Engineer: How does a small protein grip a mostly helical surface where greasy side chains lie among polar and charged ones? That is the problem posed by our target, a DNA mimic protein DMP19 C-terminal domain-containing protein from Flavobacterium.

The target sequence is: MKFDKIIVSESAFNSEDTNAILNSNIAVINLLREEGVSDEDIHPDSLISYYLDYYTSNINTDGFAKFVYHSQWTDDLNEILEEGFEKVGSQAHLDYFRMQTEKIDSLTRKEFDGFMNQEFGKSPVKQKIDDDTYFEIPEALVALNAQWLRNHPDLKVLSIEDMYAELEKFIGRKIER

The starting minibinder, 77 residues long, is: MKVIKEEGPPPKDLPFPLIKIGDKYYYARVNVFKGVIEVYGEESNNRYVIELDEDLSAEEALEILKEEIKEEQEEEE

Modelled complex:
């Protein structure tokens, strides 16, 4: 049985900080994972929001190359991200991601393995795949992601105690406070 | 508000939000259940915790943690 809600705290929902609702959703996913819940039992749109923020944080920290290095460039994650760009309504971010996918696919196996097995920043591959046109895209993913969650039909805004109650009901046991 | 340094294992197989402090990478997460920000070193068993309250936004708390961690890095030289 999947957890079929996206729950966020009242304080996060009411915050003027755009990141607050995203962070609240991430905290729920982190708690579920720590309690042993597999991702396939977590709301899929909750996970999409999670991985969109993961993608954004990596690129904002040290470029697309860092996202590739840190994420290990898996088909499963890349599918989640493409679905995410579509769901938040950004063709521009989807197009950028597909362009970058073509660059990665053009690397020889030796080039790609060399990049992944060296200390980050040492491989010349970084220069091939870092592309600052990401920062020229006018719609910000953080804002689109947050707006998408706020308008999501499965979103529930709860007190911290009611969030625990929902998660405990799903897990079938108490969570240590 | 105080920054508390604790020992704890780094998060396992992490797709957590990433930040860079100096030339090292860290994972940051907001734990709304406990009302804190937790920061983990990518290759360190250290973690840093700061409490959130009405007077301290998550963004401000993270900047405090960044300064504390940067000072520790400089002391190691």
């Amino acid at each position: 049985m999947k957890f079929d809600k996206i729950i966020v705290s009242e304080s996060a929902f009411n915050s003027e900080d755009t990141n607050a609702i995203l962070n609240s959703n991430i905290a729920v996913i982190n708690l579920l994972r720590e309690e042993g819940v597999s991702d396939e039992d977590i709301h899929p749109d909750s996970l999409i929001s999670y991985y969109l923020d993961y993608y954004t944080s990596n690129i904002n920290t040290d470029g697309f190359a860092k996202f590739v290095y840190h994420s290990q460039w898996t088909d499963d994650l890349n599918e989640i991200l493409e679905e995410g760009f579509e769901k938040v309504g950004s063709q521009a971010h989807l197009d950028y991601f597909r362009m970058q996918t073509e660059k990665i696919d053009s690397l020889t196996r030796k080039e790609f393995d060399g990049f992944m097995n060296q200390e980050f920043g040492k491989s010349p591959v970084k220069q091939k795949i870092d592309d600052d046109t990401y920062f020229e895209i006018p719609e910000a993913l953080v804002a689109l992601n947050a707006q998408w969650l706020r308008n999501h039909p499965d979103l529930k805004v709860l007190s911290i105690e009611d969030m625990y109650a929902e998660l405990e009901k799903f897990i079938g046991r108490k969570i240590e406070r | 508000m105080k920054v508390i340094k604790e020992e704890g294992p780094p998060p396992k197989d992490l797709p957590f939000p990433l930040i860079k402090i100096g030339d090292k990478y860290y994972y940051a997460r907001v734990n709304v259940f406990k009302g804190v920000i937790e920061v983990y070193g990518e290759e360190s068993n250290n973690r840093y915790v700061i409490e959130l309250d009405e007077d301290l936004s998550a963004e401000e708390a993270l900047e405090i943690l960044k300064e504390e961690i940067k000072e520790e890095q400089e002391e190691e030289e």

Analyst: It has to bury nonpolar surface while finding partners for the polar groups it takes away from water. Every structure and effect here is computed, with no experimental confirmation.

Engineer: The first trial is F33→L in a binder loop. My claim is that this variant and the start bind about equally. True or false?

Analyst: False; it is predicted to bind worse. The binder's F33 rests against target A27, V28, L31, M163, Y164 and L167. Leucine no longer reaches L167, though it gains a backbone hydrogen bond to Y164, and binder K34 forms a salt bridge with target E34. The smaller side chain probably fills this hydrophobic patch less well. The start remains the running best.

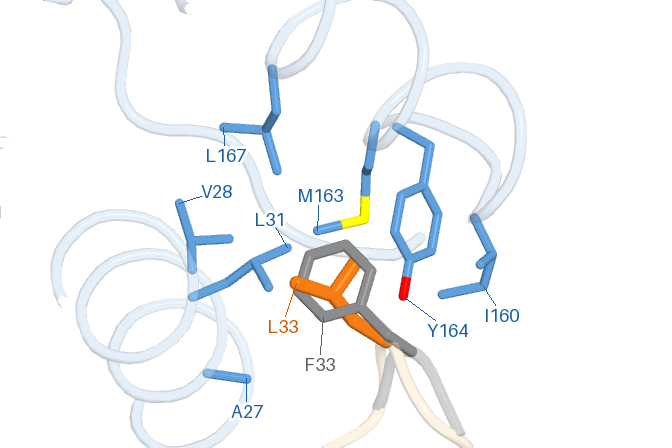
F33→L, with the old side chain gray, the new one orange, and target residues including L31, Y164 and L167 blue. Throughout, dashed lines are the polar contacts of just the one model drawn; the discussion ignores those that don't recur across predictions.

Engineer: If we make F33→I instead, do we lose affinity?

Analyst: Yes, predicted affinity falls sharply. The variant cannot be placed reliably, so its contacts are unknown. Isoleucine is hydrophobic but branches next to the backbone, and may be a poor shape for the space the flat ring occupies. Phenylalanine stays.

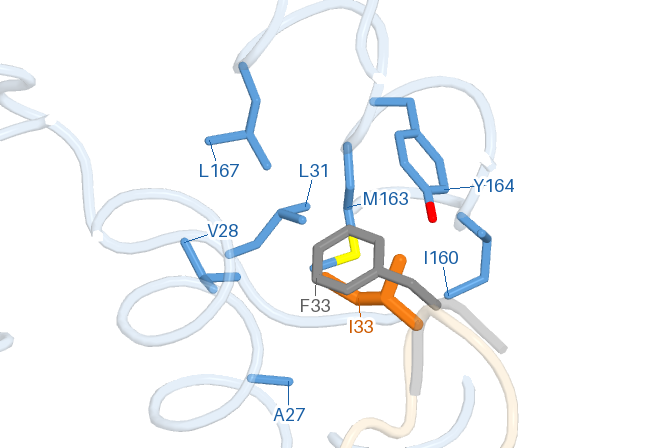
F33→I beside target A27, V28, L31, M163 and Y164.

Engineer: Would L18→G in the binder's second strand, with E42→G in a loop, tighten or loosen the grip?

Analyst: Loosen it greatly, the prediction says. Binder L18 lies against target N58, T61, K66 and H70, with backbone hydrogen bonds to S57 and T61. Glycine keeps only the bond to T61, and binder Y27 also lets go of target H70. Binder E42 had merely grazed target K66, so losing leucine is the likelier cause, though the replacements are not separated. Neither is kept.

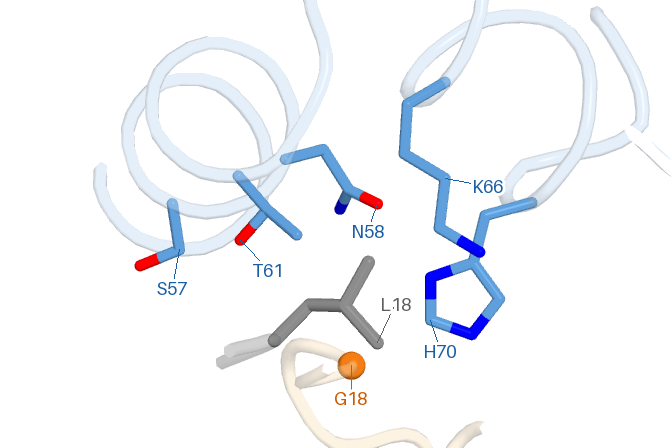
L18→G with target S57, N58, T61, K66 and H70.

Engineer: Explain what N31→D, in the binder's third strand, does to binding.

Analyst: It leaves predicted binding about unchanged. Either side chain only brushes target A27, which may be why the added charge matters little. Binder R29 stops resting on target N30, at no evident cost. The running best keeps asparagine.

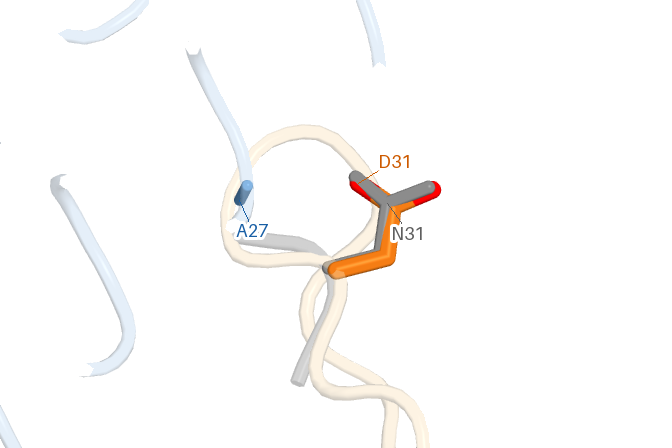
N31→D next to target A27.

Engineer: This trial combines P17→W and L18→Y in the second strand with F33→L. True or false: it binds about as well as the running best?

Analyst: False; modelled binding is worse. Binder W17 trades proline's faint contact with target D53 and S57 for packing against N23. Binder Y18 retains the backbone hydrogen bonds and adds a bond to target K66, but loses N58. Binder L33 again misses target L167. That replacement is unfavorable alone, so the other two are hard to judge. All three are dropped.

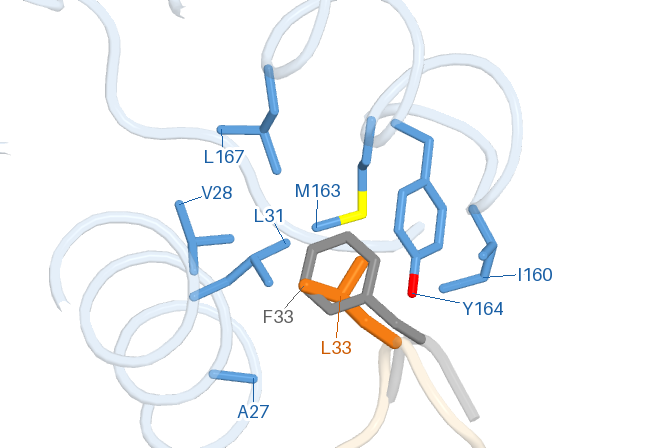
F33→L among target A27, L31, I160, Y164 and L167.

Engineer: If we make P17→R, R29→Y and D53→S in the binder, do we lose affinity?

Analyst: No, we are predicted to gain it. Where proline hardly met the target, R17 forms a salt bridge with target D53, hydrogen-bonds to N23 and lies against S57. On the third strand, binder Y29 gives up arginine's salt bridge with target E34 but covers I26 and A27 as well as N30. The binder's own position 53, in a loop, makes no lasting contact either way. Both charge pairing and added nonpolar burial plausibly help, though neither is isolated. All three replacements enter the running best.

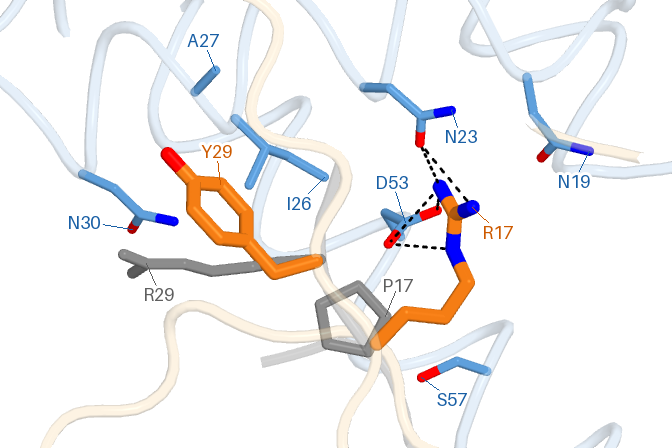
P17→R and R29→Y with target N23, I26, A27, N30, D53 and S57.

Engineer: Would K34→S, in a binder loop, tighten or loosen the hold?

Analyst: Likely neither, as computed. Lysine has no steady partner on the target here, and serine finds none, so there seems little to gain or lose. Lysine stays.

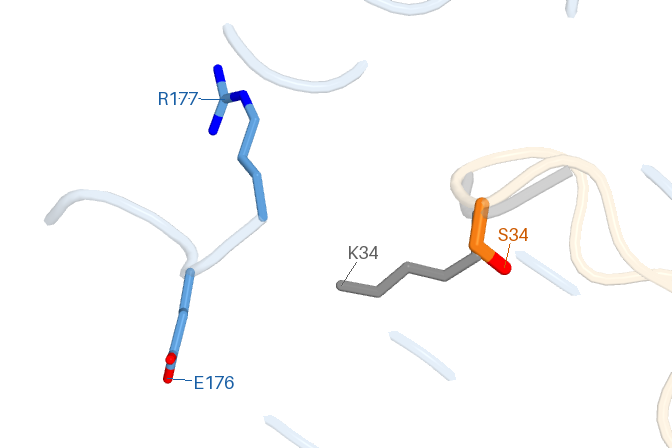
K34→S with target E176 and R177.

Engineer: Explain what R17→K does to binding.

Analyst: Expected binding is about the same. Lysine preserves the salt bridge with target D53 and the hydrogen bond to N23, while losing the packing against S57. That suggests a long, positively charged hydrogen-bond donor matters more than arginine's particular shape. The running best retains arginine.

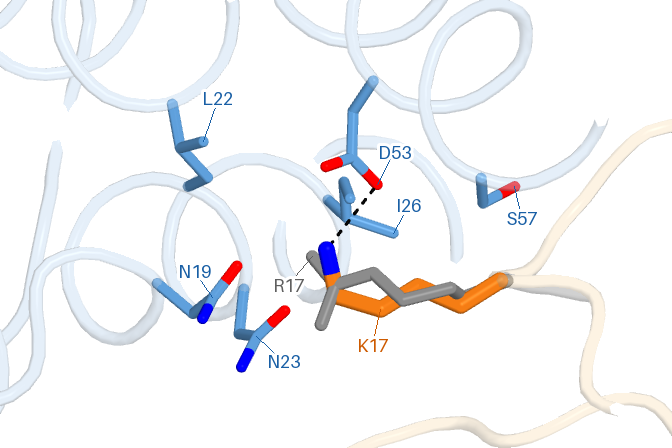
R17→K with target N19, N23, D53 and S57.

Engineer: Suppose I claim that P15→I, in a binder loop, binds about as well as the running best. True or false?

Analyst: False; it is predicted to bind better. Proline rests on target N30, whereas isoleucine nestles against target Y50, Y51 and Y54 and makes a backbone hydrogen bond to Y50. Tyrosine rings offer broad surfaces to a nonpolar side chain, and removing proline frees the backbone and restores its amide hydrogen. Both effects may contribute. This replacement is carried forward.

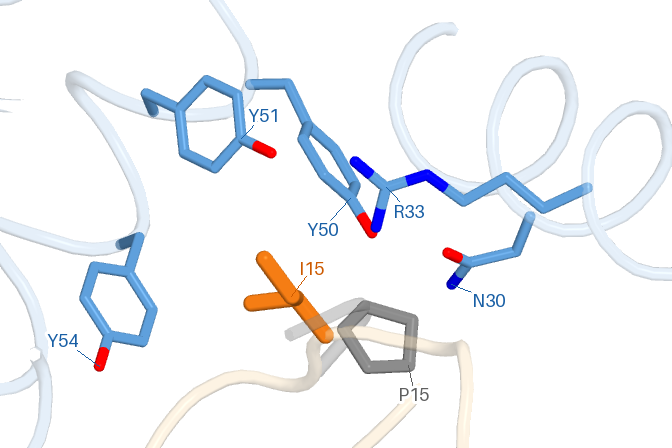
P15→I with target N30, R33, Y50, Y51 and Y54.

Engineer: Do we lose affinity with the neighboring loop replacements V32→F and F33→M?

Analyst: Yes, computed affinity drops steeply. In the running best, V32 touches target S24 and I160 while binder F33 covers the hydrophobic patch. The variant has no dependable bound arrangement, so contacts cannot explain the drop. Moving the ring one position along may spoil the fit. Both replacements are discarded.

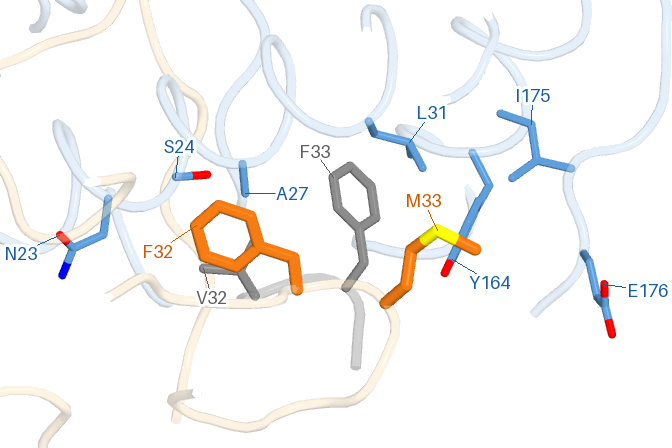
V32→F and F33→M laid onto the earlier design's pose, with target S24, A27, L31 and Y164.

Engineer: Would Y27→Q in the third strand, together with F33→V, tighten or loosen the grip?

Analyst: The prediction is a much looser grip. The binder loses the ring that meets target H70 and the ring that reaches target L167, and where it then sits is uncertain. Valine branches like isoleucine and may share its difficulty, but glutamine's part is unresolved. The running best stands.

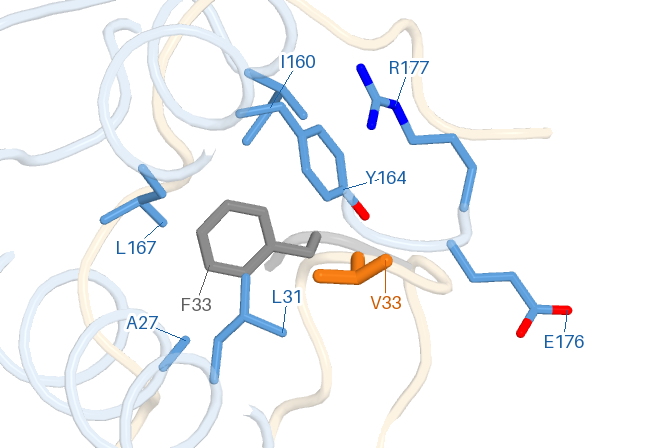
F33→V superimposed on the earlier design's pose, with target A27, L31, Y164 and L167.

Engineer: Explain what L14→V in a loop and Y29→N in the third strand do to binding.

Analyst: They severely impair predicted binding. Binder L14 lies along target N30, R33 and E34, and binder Y29 covers target I26, A27 and N30. Neither shorter side chain holds a steady contact, and the binder sits differently. Reach probably matters along this helix, though the loss cannot be divided between the replacements. Neither is adopted.

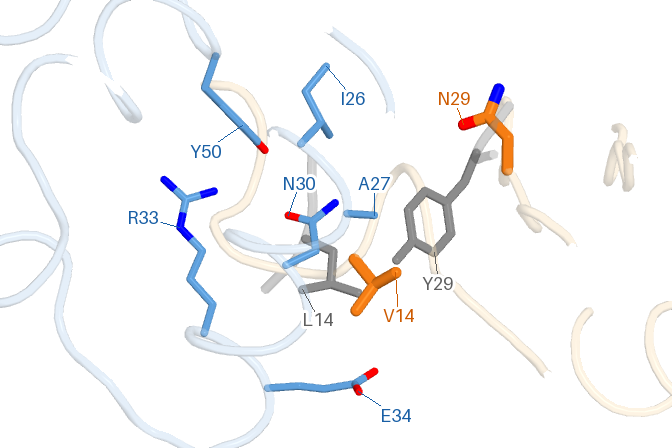
L14→V and Y29→N with target I26, A27, N30, R33 and E34.

Engineer: Take P11→L in a loop, with Y27→L and F33→I. The variant and the running best bind about equally: true or false?

Analyst: False; it is expected to bind far worse. Binder P11 only skims target E34, whereas binder Y27 and F33 both press rings against the target. No trustworthy placement emerges for the new side chains. F33→I is very unfavorable alone and could be enough to explain this, so we learn little about its companions. Nothing is carried forward.

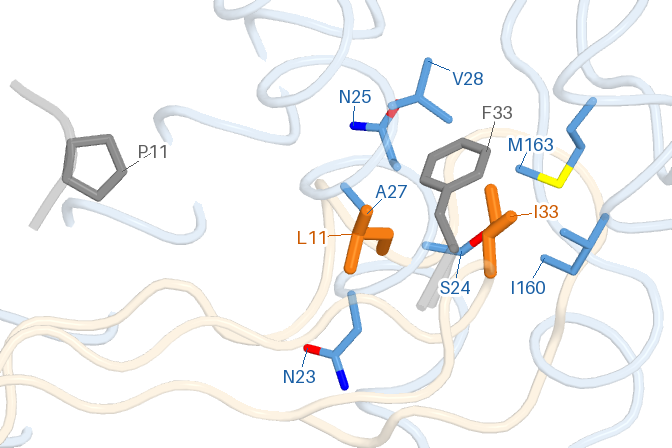
F33→I and P11→L laid onto the earlier design's pose, with target S24, A27, V28, I160 and M163.

Engineer: If we make L14→H and I15→E in the binder's loop, does affinity suffer?

Analyst: Yes, modelled affinity falls a long way. The binder shifts, and H14 moves from leucine's site to target I26, Y50, D53 and Y54, making new hydrogen bonds. Binder E15 holds no stable contact where isoleucine had engaged the target's tyrosines. A carboxylate probably suits that surface poorly, though either replacement could be responsible. New hydrogen bonds do not guarantee a better design, and the running best is unchanged.

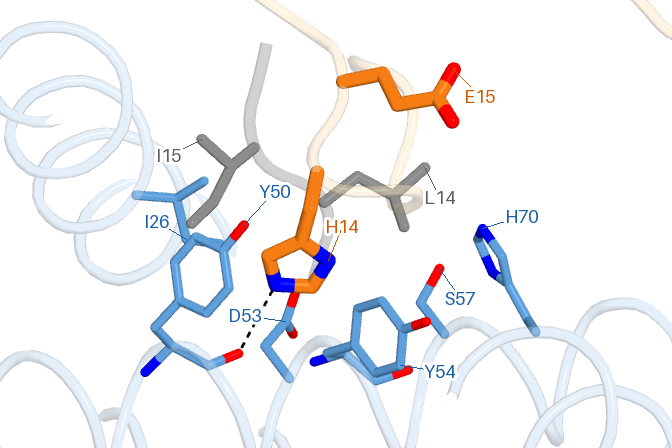
L14→H and I15→E, with the old binder laid onto the new pose, beside target I26, Y50, D53 and Y54.

Engineer: Would M1→G at the binder's amino terminus, with V32→I, tighten or loosen the grip?

Analyst: Tighten it, by prediction. Binder I32 keeps valine's contacts with target S24 and I160 and extends to A27 and M163, while binder R17 gains contact with target N19. Position 1 has no steady contact before or after. Fuller packing at 32 is therefore the likelier explanation, although it is not tested alone. Both replacements are kept.

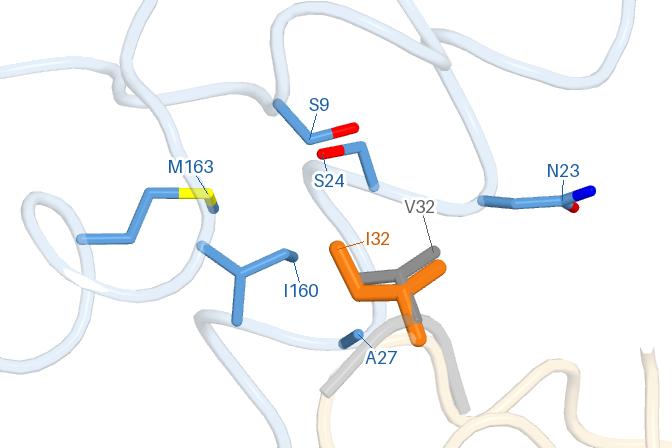
V32→I with target S24, A27, I160 and M163.

Engineer: Which design is best overall?

Analyst: The one carrying M1→G, P15→I, P17→R, R29→Y, V32→I and D53→S. It is predicted to bind far better than the start, with a confidently modelled interface.

Its sequence is: GKVIKEEGPPPKDLIFRLIKIGDKYYYAYVNIFKGVIEVYGEESNNRYVIELSEDLSAEEALEILKEEIKEEQEEEE

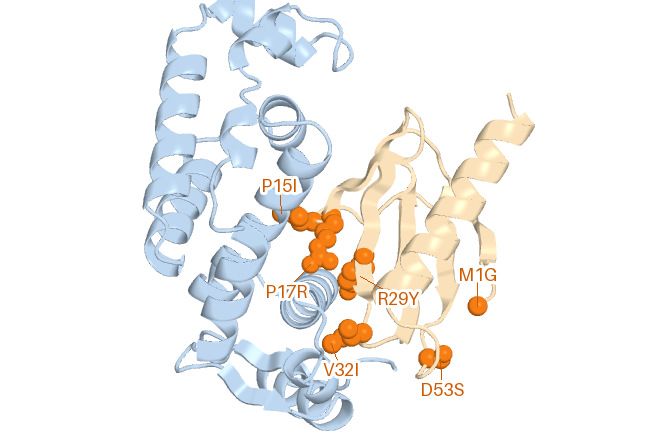
The whole final complex, with the target pale blue, the binder pale orange, and side chains that differ from the start as orange spheres.

Engineer: So what does this target want from a binder?

Analyst: The predictions favor well-fitted nonpolar side chains supported by polar pairing. On the binder, that means phenylalanine at 33 for the patch around target L31, Y164 and L167, probably isoleucine beside it at 32, and isoleucine at 15 against target Y50, Y51 and Y54. Binder position 17 suits arginine or lysine, facing target D53 and N23.

On evidence from combined replacements, they also favor leucine at binder positions 14 and 18 and tyrosine at 27 and 29. Binder K20 and Y25 supply polar partners for target D62, though neither is varied, while binder positions 31 and 34 tolerate the replacements tried.

The clearest thing to avoid is exchanging the ring at 33 for an aliphatic side chain. More tentatively, avoid glycine at 18, glutamate at 15, and shorter side chains at 14 and 29.